What a binder needs to hold protein DPCD

The most distinctive residue of this site is a proline in a loop, just after a short valine-glycine-alanine run at the end of a helix. Beside it, the helix offers a greasy strip of alanine, phenylalanine, methionine and isoleucine. The target is protein DPCD from Chytriomycetaceae, and the binder is a 94-residue miniprotein with three helices. Structures and outcomes alike are computed by a model, not measured.

Target sequence: MISSGQTSLTPTQVIRDGRRIIHAILSDGTEQIEEFDAKTEVLLVRKLRKKSVLGKEGPWHYEVGEEPAKEAHAKKFMDEISEAVGAPQVSRRDTLKAFVFRIRNLPYDTSVYNVTTEGSQIVVRTTNKKYFTRLSITDLDRINYKSLQQSSLSIEHQAETLIITYLKPAEILEKERKERDERKKQQQAEATKSAASSSEKVNKINDECKTQ
Starting design: GLSPEEREERRFQQLRREVDRLIQQLLRKLRRERQRFQEQGPKTKQEKRDKRRNQRYLANAQKLYRFFQEQMRAGKKDIPLLESMIKLIQFMAR

Modelled complex:
Amino acid sequence: MISSGQTSLTPTQVIRDGRRIIHAILSDGTEQIEEFDAKTEVLLVRKLRKKSVLGKEGPWHYEVGEEPAKEAHAKKFMDEISEAVGAPQVSRRDTLKAFVFRIRNLPYDTSVYNVTTEGSQIVVRTTNKKYFTRLSITDLDRINYKSLQQSSLSIEHQAETLIITYLKPAEILEKERKERDERKKQQQAEATKSAASSSEKVNKINDECKTQ
Amino acid sequence: GLSPEEREERRFQQLRREVDRLIQQLLRKLRRERQRFQEQGPKTKQEKRDKRRNQRYLANAQKLYRFFQEQMRAGKKDIPLLESMIKLIQFMAR
Repeated sequence: MISSGQTSLTPTQVIRDGRRIIHAILSDGTEQIEEFDAKTEVLLVRKLRKKSVLGKEGPWHYEVGEEPAKEAHAKKFMDEISEAVGAPQVSRRDTLKAFVFRIRNLPYDTSVYNVTTEGSQIVVRTTNKKYFTRLSITDLDRINYKSLQQSSLSIEHQAETLIITYLKPAEILEKERKERDERKKQQQAEATKSAASSSEKVNKINDECKTQ
Repeated sequence: GLSPEEREERRFQQLRREVDRLIQQLLRKLRRERQRFQEQGPKTKQEKRDKRRNQRYLANAQKLYRFFQEQMRAGKKDIPLLESMIKLIQFMAR
């Protein structure tokens, strides 16, 4: 069972193009897709879509990763405008040990960035008062982790990109370890079913080749 | 209380009105700035940069408004998209 939100059904998983892709329906009907690097188990994508209302599926909301521009015309358009006017753009791409945010198009000197914790949010501001934003770590919000630790926060700035790293608390690391173990159990169960099915499928394919 | 569908519809209408209001304010501001540069040509390097920025911002704000109108005519109710538009408009309005 995946515990990154209560699920109503056993999630499905498939490995494709070096990624483990987990499709789950959360208890409130929200559709969740997560993509993990199949070798390292680093979370590459997490996206959510509210249950269908009025017969039409809504857009994906990306918590981790970014929507590919070629798959979404609106995203491509907004990215083009943002780049044309030099607007900062935020994305999230974690490691196994840290939540990591990247903010592009921040051209100011490294010394002006002031990044602090305020309650459950990371606050980014510049001393020249030209940039301000608040970042939420949805994983922590879901477990009601309300007081972020300044000591877990670090920053790096280069190539007009501010990189903000927040070390994962122990309870998140343990939760993620348990989730990895459950995915491995499910993978083993599905591999057993797939091996039996593949043996049957291979025999069928061989028969068709003989009739050619 | 309101159903989830009714809350989502209210949120969408709120955002739709806010985008429309903010983009029109931005366009008015950028057009007034353009008129000032036409009447009093830029004199300093900084003013020349400000004129180019104004031209770039005005062109892109117009594109954004047309895109917003197209989304609304198509019946799209993409709340995250509207939220992104507001952030971008606010950035250009600074």

How does the starting design sit here? Helix 2 of the binder lays L64 and F67 on the target's A74, F77 and M78, while R56 and Y57 hydrogen-bond to the backbone of the target's A84 and V85. On helix 3, L88 meets I81, and F91 covers V85, G86, A87 and P88. Each mutant below is compared with the running best, which at first is this design.

Q: What happens with K to R at position 63 and F to I at position 67, both on helix 2, plus D to G at position 78, in the loop before helix 3?
A: The mutant ranks about the same, so the running best stays. R63 keeps the target's I81 and adds a salt bridge to E80, but I67 keeps only F77 and loses A74, and G78 all but loses P59. Gains and losses may offset each other.

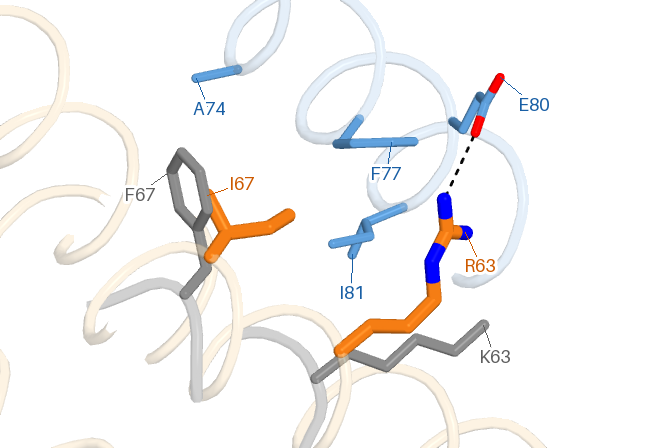
Old side chains are gray, new ones orange and target residues blue: K to R at position 63 and F to I at position 67, near A74, F77, E80 and I81. In every panel, a dashed line is a polar contact in that particular model; some don't hold up in repeat predictions, and the text doesn't count them.

Q: Position 88 faces the target from helix 3. What does L to Y do there?
A: Predicted affinity barely moves, and the edit is not carried forward. L88 touches the target's I81; Y88 gives that up for M78, S82 and A87, with a hydrogen bond to Q89. The new contacts probably just make up for the lost one.

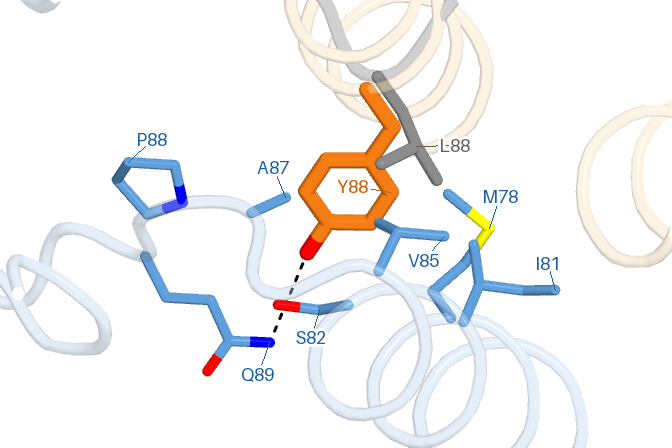
L to Y at position 88, with the target's M78, I81, S82 and Q89 among the residues drawn.

Q: Near the end of helix 3, what does F to W at position 91 do?
A: The calculation sees no real difference, and the running best keeps F91. W91 still covers the target's G86, A87 and P88, and trades its packing on V85 for a hydrogen bond to that residue's backbone. One aromatic ring seems to stand in for another.

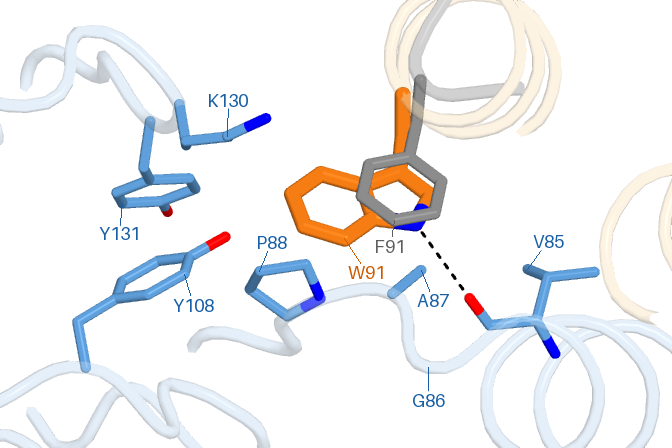
F to W at position 91, beside the target's V85, G86, A87 and P88.

Q: Back at position 88, what about L to I, a change of shape with no change in greasiness?
A: It ranks level with the running best, which stays. I88 keeps the target's I81 and adds S82, V85 and A87. The contacts don't explain why this brings no gain.

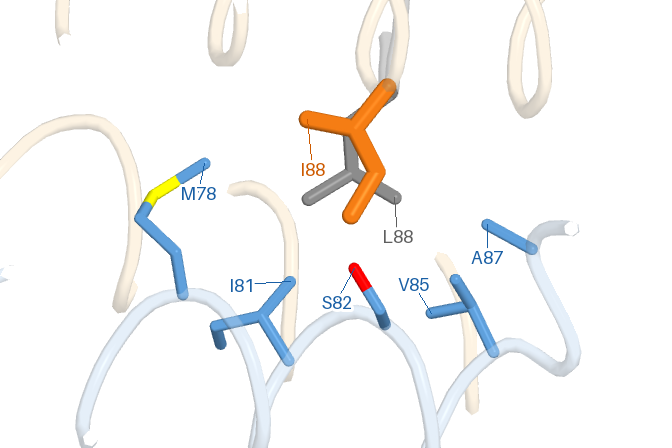
L to I at position 88, near the target's M78, I81, S82, V85 and A87.

Q: What do D to E at position 20, on helix 1, and R to Q at position 66, on helix 2, do together?
A: Predicted binding is essentially unchanged, and neither edit is kept. None of these side chains, old or new, has a lasting contact with the target, which fits the flat result.

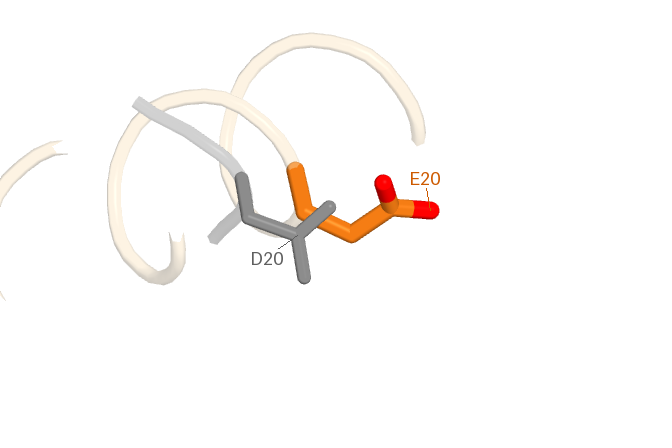
D to E at position 20, with no target residue close enough to be drawn.

Q: What follows from L to K at position 64 on helix 2, F to Y at position 91 on helix 3, and R to M at position 94 in the final loop?
A: The mutant is strongly disfavored by the calculation, and the running best stays. The model no longer places the binder with confidence, so there are no new contacts to trust. In the running best, L64 lies on the target's M78, where a charged lysine may fit poorly, but the three edits can't be separated.

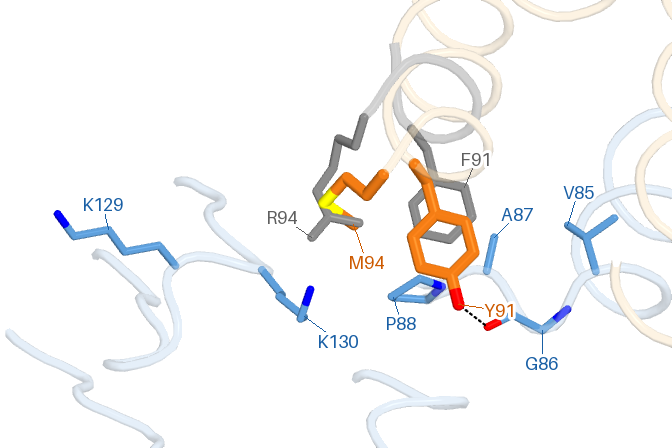
F to Y at position 91 and R to M at position 94, near the target's V85, P88, K129 and K130.

Q: Now L to I at position 88 and F to W at position 91 come together with R to V at position 94. What changes?
A: This mutant ranks better and becomes the running best. I88 holds the target's M78, I81 and S82; W91 hydrogen-bonds to the backbone of V85 and reaches Y131 as well as G86, A87 and P88. R94 gives up its contact and backbone hydrogen bond at K130, and V94 only grazes K129 and K130. The first two edits each rank level alone, so the gain may come from V94, which removes a positive charge beside two lysines, or from the combination.

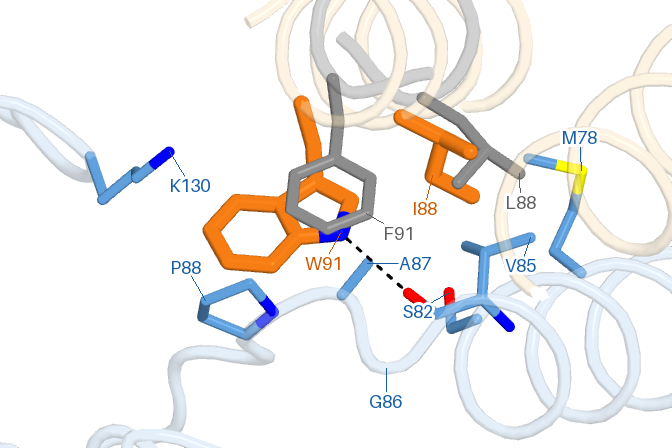
L to I at position 88 and F to W at position 91, near the target's M78, S82, V85, P88 and K130.

Q: At the start of helix 3, what do I to E at position 79 and P to R at position 80 do?
A: Predicted affinity increases, and both edits are carried forward. Position 79 has no lasting target contact before or after. P80 only skims the target's P59, whereas R80 rests on H61. The longer side chain probably helps by reaching that histidine, though E79 is not tested apart.

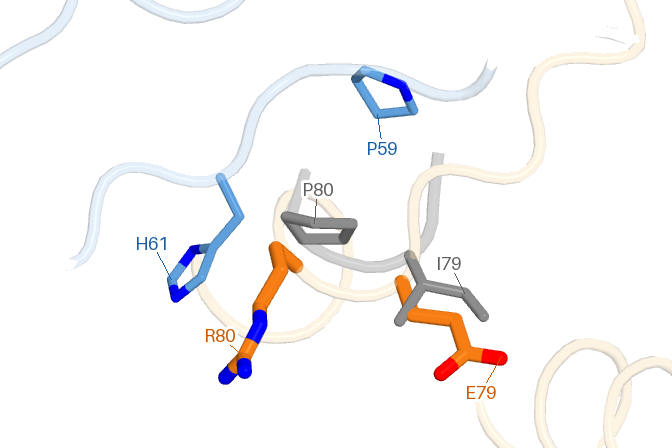
I to E at position 79 and P to R at position 80, near the target's P59 and H61.

Q: Helix 3 takes three edits: L to D at position 81, I to N at position 88, and W to Y at position 91. How does it fare?
A: Worse than the running best, which stays. D81 has only a faint touch on the target's A74 and loses M78. N88 keeps I81 and hydrogen-bonds to S82 but also loses M78. Y91 still covers V85 to P88 and hydrogen-bonds to the backbone of G86, but misses Y131. Elsewhere R80 gains a salt bridge to E67, which isn't enough. Short, polar side chains on a greasy strip may be part of the cost, though no single edit can be blamed.

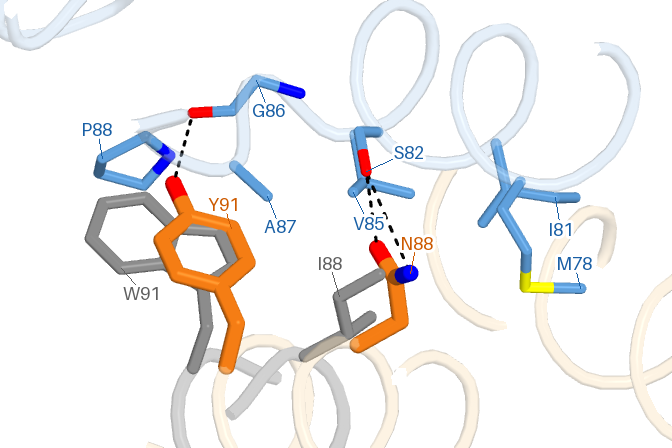
I to N at position 88 and W to Y at position 91, near the target's M78, I81, S82, G86 and P88.

Q: What do R to K at position 80 and M to F at position 92, both on helix 3, do?
A: Predicted binding is weaker, and the running best is unchanged. K80 still meets the target's H61 and F92 still meets V85. The losses lie elsewhere: R56 no longer rests on A84, nor I88 on M78. The contacts don't show which edit is responsible.

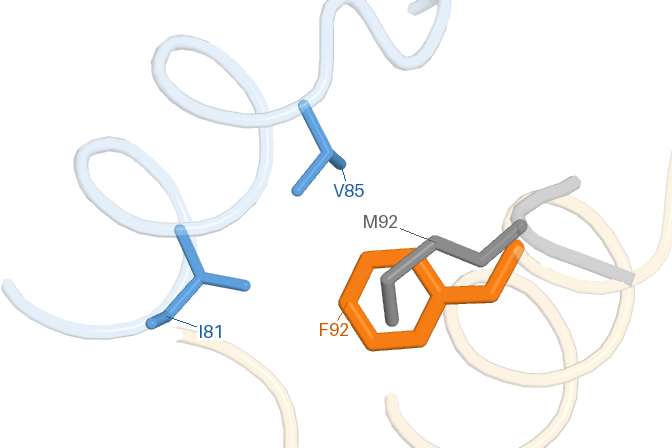
M to F at position 92, near the target's I81 and V85.

Q: What does W to V at position 91 do on its own?
A: It is disfavored by the calculation, so W91 stays. The tryptophan touches the target's G86, A87, P88 and Y131 and hydrogen-bonds to the backbone of V85; V91 keeps only A87. A small aliphatic side chain is probably too short to cover this loop.

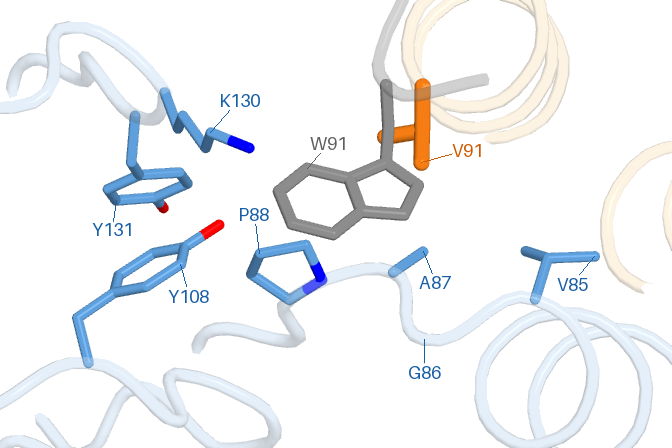
W to V at position 91, near the target's V85, G86, A87, P88 and Y131.

Q: Helix 2 takes Y to V at position 57, L to Y at position 64 and F to V at position 67. What then?
A: The mutant ranks far worse, and none of it is kept. V57 loses the target's V85, while Y64 holds M78 and adds I81, and V67 swaps A74 for M78. R56 also leaves A84, and I88 leaves M78 and I81. Trimming two large aromatics may loosen the whole helix face, but the edits aren't isolated.

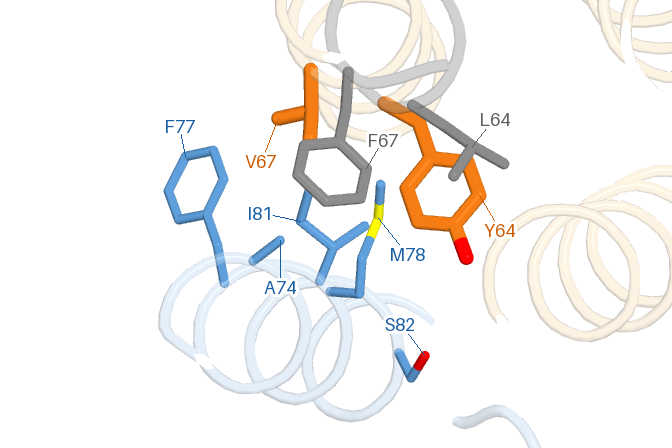
L to Y at position 64 and F to V at position 67, near the target's A74, F77, M78 and I81.

Q: What does L to K at position 81, on helix 3, do?
A: It ranks about the same, and the running best stays. L81 touches the target's A74 and M78; K81 keeps A74 only, and I88 loses S82. Lysine's long carbon chain can still lie on a greasy neighbor, which may soften the loss.

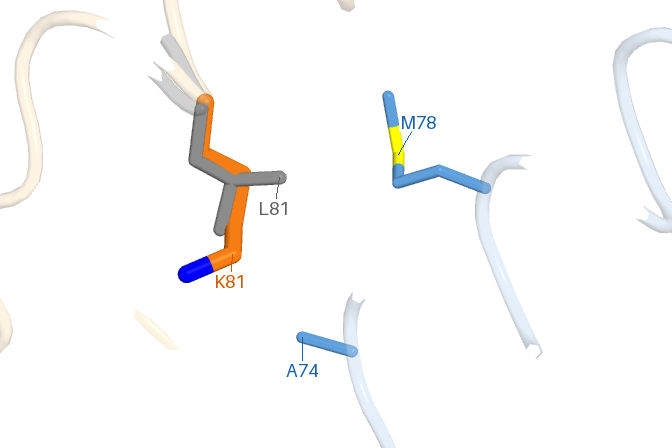
L to K at position 81, near the target's A74 and M78.

Q: What about E to L at position 5 on helix 1, with K to R at position 63 and F to Q at position 67 on helix 2?
A: No clear change is predicted, and nothing is carried forward. L5 stays on the target's V53. R63 holds I81, adds F77 and forms a salt bridge to E80, while Q67 keeps F77 but loses A74. Again, gains and losses may balance.

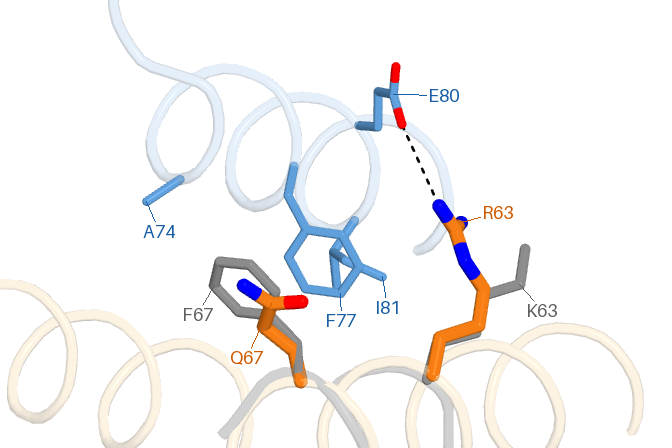
K to R at position 63 and F to Q at position 67, near the target's A74, F77, E80 and I81.

Q: What do E to A at position 5 and W to I at position 91 do together?
A: Predicted affinity decreases, and the running best stays. A5 still touches the target's V53, but I91 keeps only A87 from the tryptophan's set. That matches the valine result at position 91, so the lost aromatic is the likelier cause.

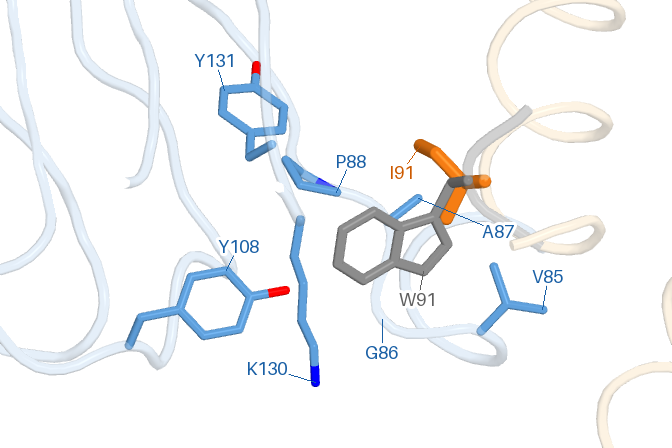
W to I at position 91, near the target's V85, G86, A87, P88 and Y131.

Q: What does R to F at position 80, at the start of helix 3, do?
A: It ranks better and is the new running best. F80 rests on the target's H61, just as R80 does. An aromatic ring against histidine's own ring may suit this spot better than a charged chain.

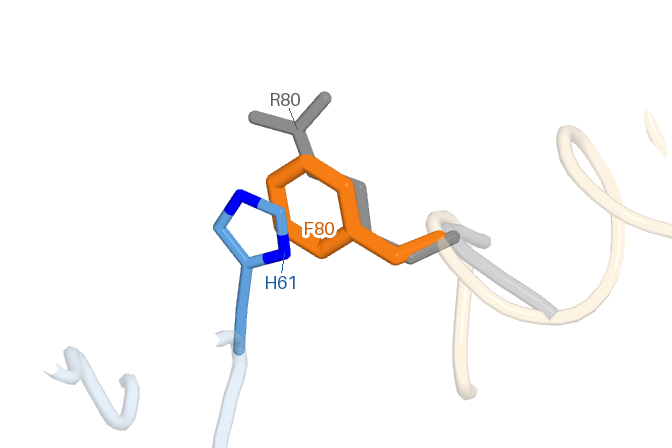
R to F at position 80, near the target's H61.

That mutant is the overall best, and it ranks far better than the starting design. It differs from the start by I88, W91, V94, E79 and F80.

Final design: GLSPEEREERRFQQLRREVDRLIQQLLRKLRRERQRFQEQGPKTKQEKRDKRRNQRYLANAQKLYRFFQEQMRAGKKDEFLLESMIKIIQWMAV

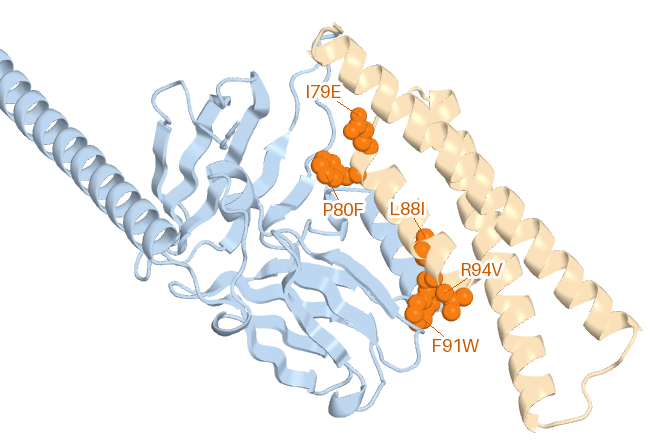
The whole final complex, with the target pale blue, the binder pale orange and the changed side chains as orange spheres.

So what does this target want from a binder? At position 91, the predictions favor a broad aromatic over the loop from V85 to P88. Tryptophan and phenylalanine rank level in the starting design, while valine loses ground alone and isoleucine does so alongside another edit. At position 80, they favor a side chain that reaches H61, with phenylalanine ahead of arginine.

Position 88 suits a greasy side chain against M78 and I81; leucine, isoleucine and tyrosine rank level in the starting design, and asparagine appears only in a losing group. Valine at position 94 is a reasonable choice beside the lysines, though it is never tested alone.

On helix 2, keeping Y57, L64 and F67 is the safer course, since the two worst mutants both change this face. Position 67 does tolerate isoleucine or glutamine within level-ranking groups, and position 81 accepts lysine. The things to avoid are a small aliphatic at position 91 and, more tentatively, a charge at position 64 or short polar side chains along the greasy strip.